# An antibody Fv against a halobacterial Fido domain

The binder covered a patch of helices and adjoining loops on a Fido domain-containing protein from Halobacteria. The surface mixed acidic side chains and exposed backbone with nonpolar residues.

Target sequence: MSDELPTAKEILATHELVEEHWDLKYRGTRVAAPRLKFKRLLRRVSESEPVYPRAAALLREIATEHYFEDGNKRTAWLTMRDYLDRHGEKPADTGETAVQVMKRIRRFDTEELAIWLVTGDLDHDKLEP

Starting Fv: VH: QVQLQESGPGLVKPSETLSLTCTVSGFIISSNRLHWVRQAPGKGLEWLGVISGGGSTYYNTPFTSRLTISVDTSKNQFSLKLSSVTAADTAVYYCARTDNNILLHWGQGTLVTVSS VL: EIVLTQSPDFQSVTPKEKVTITCRASQSVGYILHWYQQKPDQSPKLLIKHASTLESGIPSRFSGSGSGTDFTLTINSLEAEDAATYYCQQRWAQPYTFGQGTKLEIK

All structures and outcomes here were computed with a structural model, so they are plausible predictions, untested by experiment. Binder residues carry H: (heavy chain) or L: (light chain), and target residues have no prefix. Numbering is sequential along each chain, not by an antibody scheme. The baseline means the best design so far.

## Around P53 and the D85–K90 stretch

Trial 1 changed N to K at position H:101 and W to F at L:92. The asparagine had hydrogen-bonded to the V118 backbone, and the tryptophan had rested against P53, E111, A114 and I115. The edits left the predicted hold looser than the baseline's. The lysine reached Y52, K90 and A92 but lost the V118 bond, while the phenylalanine lost E111. H:R33 also sat close to K90, so repulsion may have contributed.

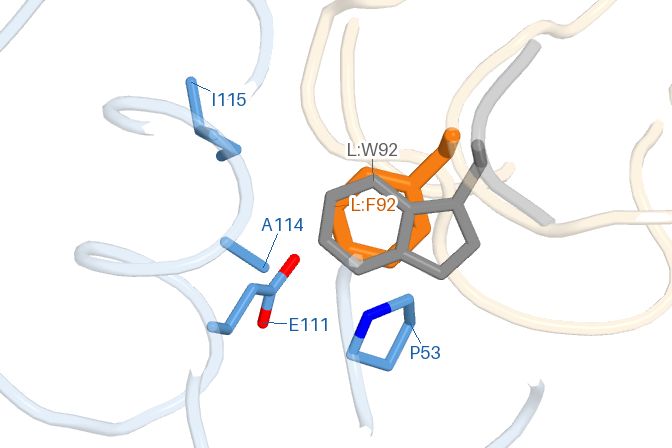
W to F at L:92 beside P53, E111, A114 and I115, with the old side chain gray, the new one orange and target residues blue. The close-ups each come from a single predicted structure, whose polar contacts are dashed; the text counts only contacts that most of the models share.

Trial 2 changed S to N at H:31, R to K at H:33 and S to N at H:56. The originals had made, respectively, a backbone hydrogen bond to K90, a salt bridge with E89 and hydrogen bonds to D85. Predicted affinity fell sharply. Those bonds all survived, although H:K33 no longer lay against K90, so the contacts explained little of the drop.

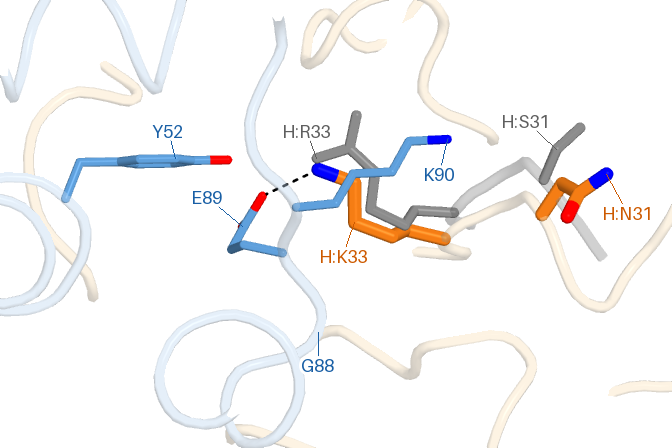
R to K at H:33 and S to N at H:31, with Y52, G88, E89 and K90.

Trial 3 changed S to G at H:56, the partner of D85, and R to T at L:91, which had formed a salt bridge with E89. The variant performed worse than the baseline in the model. Glycine only grazed D85, and threonine found no lasting contact. Either lost polar interaction could have mattered.

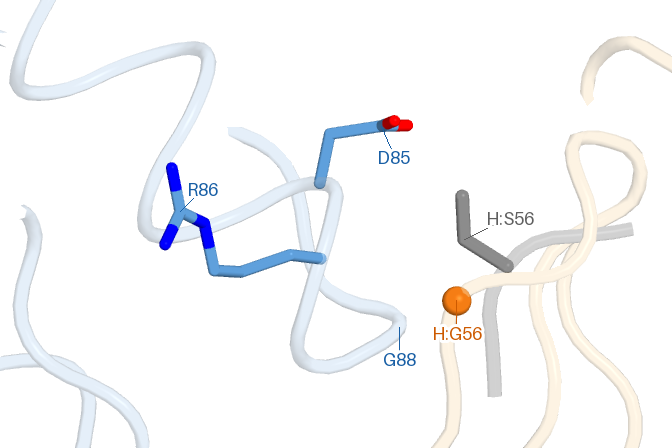
S to G at H:56, with D85, R86 and G88.

Trial 4 changed T to D at H:57, which had brushed R86, and W to D at L:92, which had covered P53 and I115. The variant was predicted to bind far worse. No reliable binding pose emerged. A carboxylate plausibly suited the nonpolar patch beside E111 poorly, though that edit was not isolated.

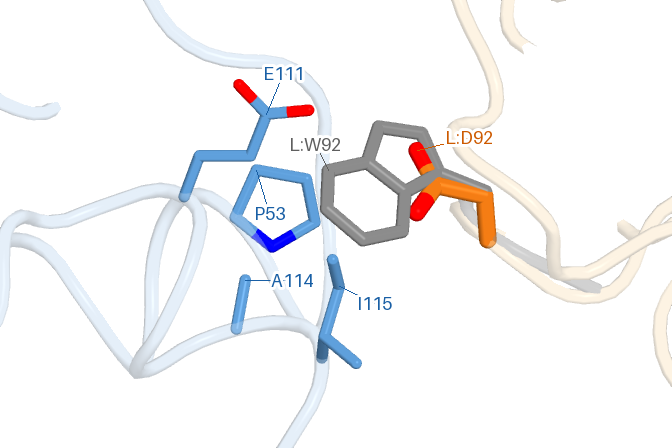
W to D at L:92, overlaid on the baseline pose with P53, E111, A114 and I115.

Trial 5 changed R to H at H:33, V to L at H:50 and Y to H at H:59. The arginine had paired with E89, the valine had touched G88, and the tyrosine had lacked a regular partner. These edits presumably made the binder much inferior to the baseline. The model could not place it with confidence. Histidine, shorter and mostly neutral, was unlikely to preserve the salt bridge.

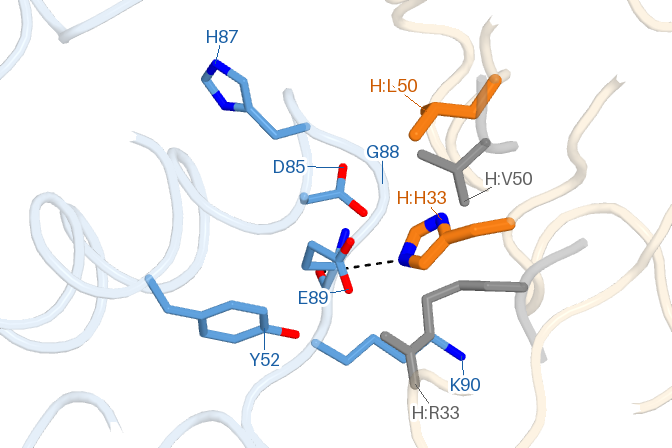
R to H at H:33 and V to L at H:50, with H87, G88, E89 and K90.

## E89, V118 and their neighbours

Trial 6 changed N to D at H:101 and R to H at L:91, residues that had bonded to the V118 backbone and to E89, respectively. This variant was expected to bind more tightly, and it became the baseline. The aspartate stayed against V118 without the hydrogen bond, the histidine skimmed Y52, E89 and V118, and H:S52 settled against G88. With two polar interactions gone at the edited sites, the contacts did not readily explain the gain.

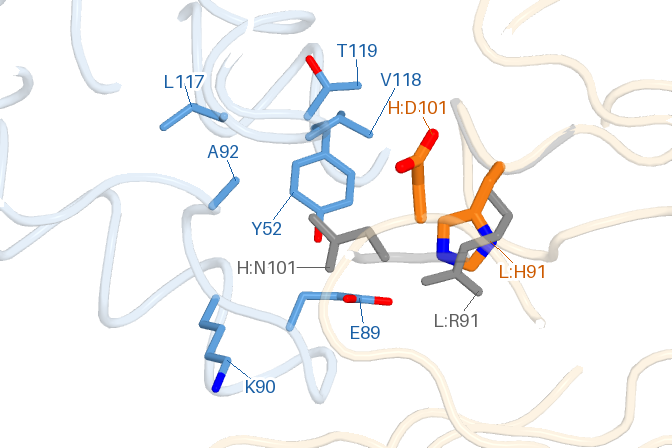
N to D at H:101 and R to H at L:91, with Y52, E89, K90 and V118.

Trial 7 changed R to Y at H:33 and D to H at H:101. The arginine had engaged E89 and Y52, and the aspartate had touched V118. The edits left the modelled hold much looser. Tyrosine bonded to the E89 backbone, while histidine bonded to Y52 and the K90 backbone. These hydrogen bonds probably could not replace the charge pair with E89.

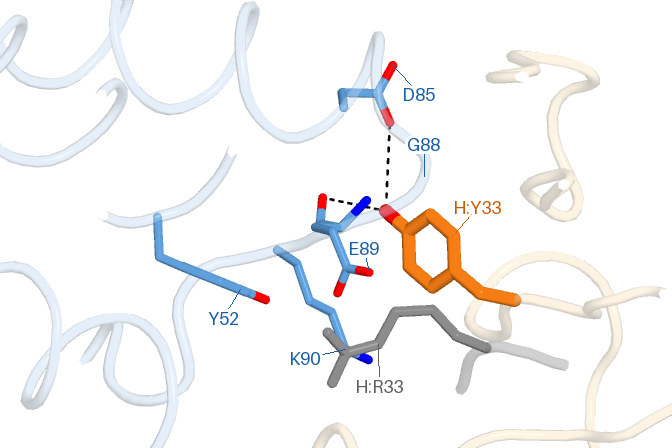
R to Y at H:33, with Y52, G88, E89 and K90.

Trial 8 changed S to D at H:52, S to N at H:56 and Y to T at L:31. The serines had contacted G88 and D85, respectively, and the tyrosine I115 and D121. Computed affinity fell steeply, and the binding geometry became uncertain. An added negative charge near D85 and E89 was one possible cause.

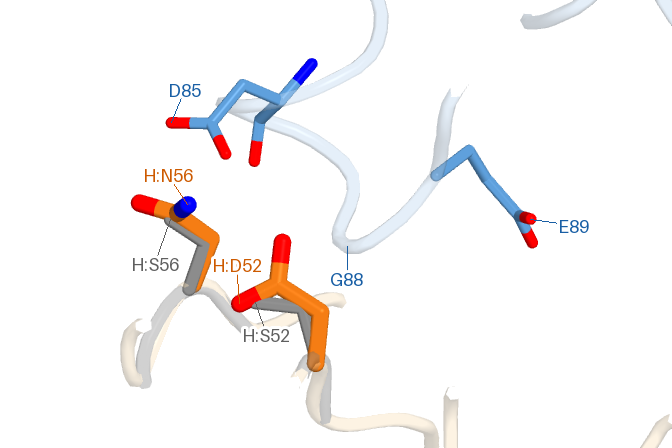
S to D at H:52 and S to N at H:56, overlaid on the baseline pose with D85, G88 and E89.

Trial 9 changed H to Y at L:91 and A to Y at L:93. Both had made only glancing contact, the histidine with Y52, E89 and V118, and the alanine with E49 through V51. In the prediction, the variant outperformed the baseline, and both edits were kept. L:Y91 leaned on V118 and hydrogen-bonded to E89, which lost its bond to L:Q94. L:Y93 lay against E49 and P53. The larger rings likely filled underused space.

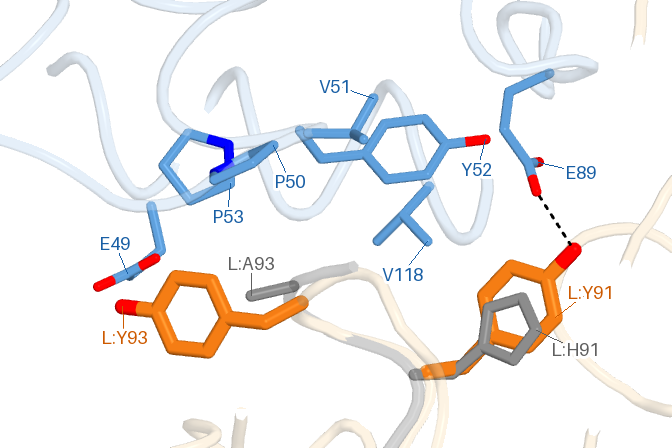
H to Y at L:91 and A to Y at L:93, with E49, P53, E89 and V118.

## Around H87 and the I115 helix

Trial 10 changed S to N at H:56, T to E at H:57 and I to T at L:32. These had, in order, bonded to D85, brushed R86 and rested on V118. The variant bound far worse in the model. Asparagine still bonded to D85, glutamate grazed M1 and threonine still met V118, but the H:R33–Y52 and H:N100–T119 hydrogen bonds disappeared. Every variant with H:N56 had fared badly, which cast suspicion on it without isolating it.

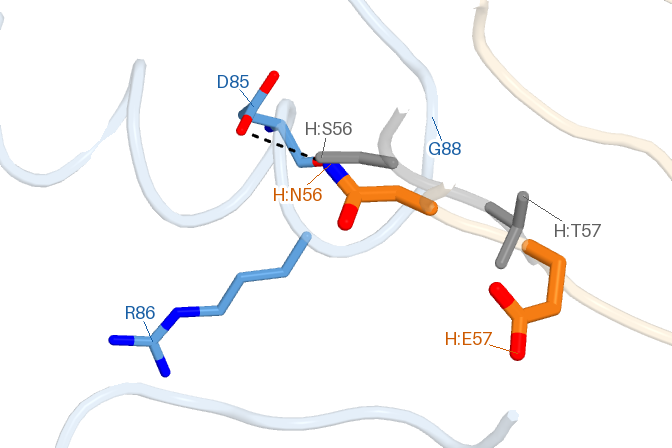
S to N at H:56 and T to E at H:57, with D85, R86 and G88.

Trial 11 changed V to Q at H:50, which had touched G88, and Q to L at L:94, which had met V51 and bonded to the backbones of P50 and H87. The pair presumably made the binder far inferior to the baseline. No dependable pose was found. Leucine cannot form side-chain hydrogen bonds, and glutamine may have crowded G88.

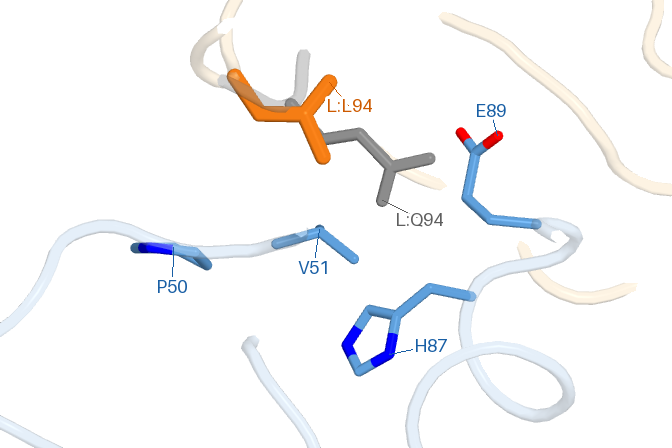
Q to L at L:94, with P50, V51, H87 and E89.

Trial 12 changed R to Y at H:33, I to E at L:32 and Y to V at L:91. The arginine had engaged E89, the isoleucine V118, and the tyrosine both. The variant was expected to bind much more weakly, and its placement was unresolved. It probably suffered from removing two partners of E89 while putting a charge beside nonpolar V118.

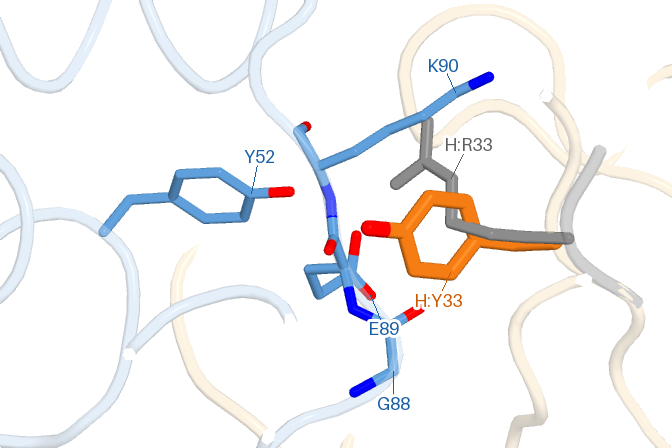
R to Y at H:33, overlaid on the baseline pose with Y52, G88, E89 and K90.

Trial 13 changed Y to L at H:58 and Y to F at L:31, whose rings had rested on H87 and I115, respectively. The edits left the predicted hold far looser. Both contacts persisted, although L:Y91 slipped off V118. That small difference did not account for so large a loss.

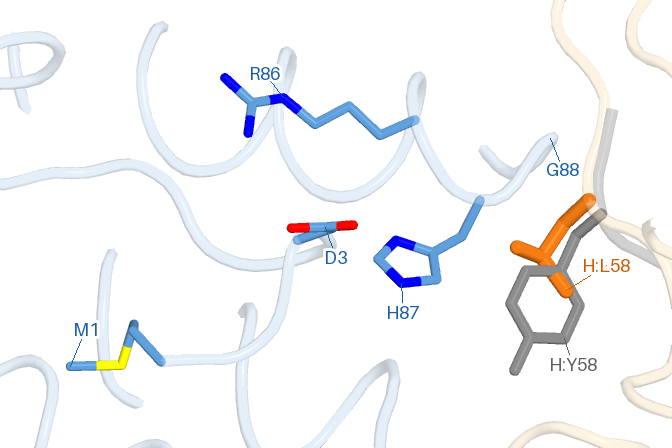
Y to L at H:58, with R86, H87 and G88.

Trial 14 changed I to D at H:29, T to Y at H:57 and W to L at L:92. The isoleucine had made no stable contact, the threonine had brushed R86, and the tryptophan had covered P53, A114, I115 and V118. Predicted affinity rose, and all three edits were kept. H:D29 found no steady partner, and H:Y57 only skimmed R86 through G88. L:L92 retained P53 and gained a backbone-to-backbone hydrogen bond with Y52, which L:Y91 now also pressed against. The smaller side chain may have let the loop sit closer, offsetting lost heavy-chain contacts with Y52 and K90, though no edit could be credited alone.

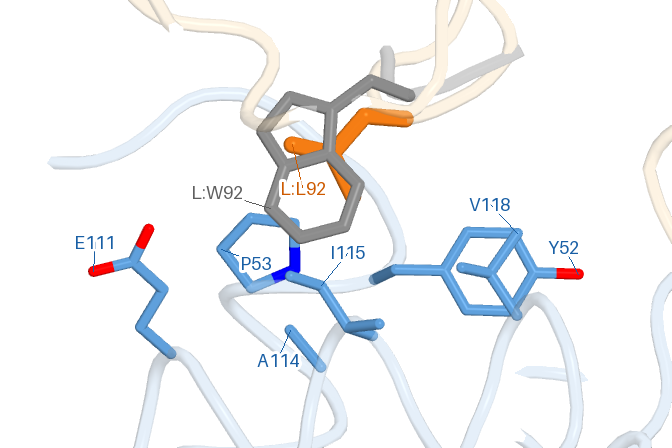
W to L at L:92, with Y52, P53, A114, I115 and V118.

## The whole interface

Trial 14 gave the best design, predicted to bind far better than the start. It carried the new residues H:D29, H:Y57, H:D101, L:Y91, L:L92 and L:Y93.

Final Fv: VH: QVQLQESGPGLVKPSETLSLTCTVSGFIDSSNRLHWVRQAPGKGLEWLGVISGGGSYYYNTPFTSRLTISVDTSKNQFSLKLSSVTAADTAVYYCARTDNDILLHWGQGTLVTVSS VL: EIVLTQSPDFQSVTPKEKVTITCRASQSVGYILHWYQQKPDQSPKLLIKHASTLESGIPSRFSGSGSGTDFTLTINSLEAEDAATYYCQQYLYQPYTFGQGTKLEIK

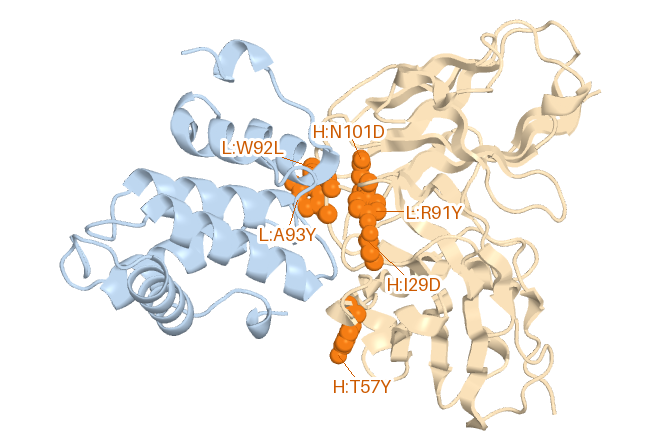
The final complex, with the target pale blue, the binder pale orange and side chains that differ from the start as orange spheres.

The predictions favored surrounding E89 with an arginine at H:33 and tyrosine hydroxyls at L:91 and L:96. A second salt bridge from L:91 was dispensable. Along E49–P53, they favored leucine at L:92, an aromatic ring at L:93 and glutamine at L:94, which also reached H87. The best design kept a small hydroxyl at H:56 for D85, tyrosines at H:58 and L:31 for H87 and I115, and nonpolar L:I32 alongside H:D101 on V118.

The predictions disfavored variants that replaced H:R33, H:V50, H:S56 or L:Q94, swapped out the tyrosines at H:58 and L:31, or put acids at H:52, L:32 or L:92. Because every trial combined edits, these single-position preferences remained inferences.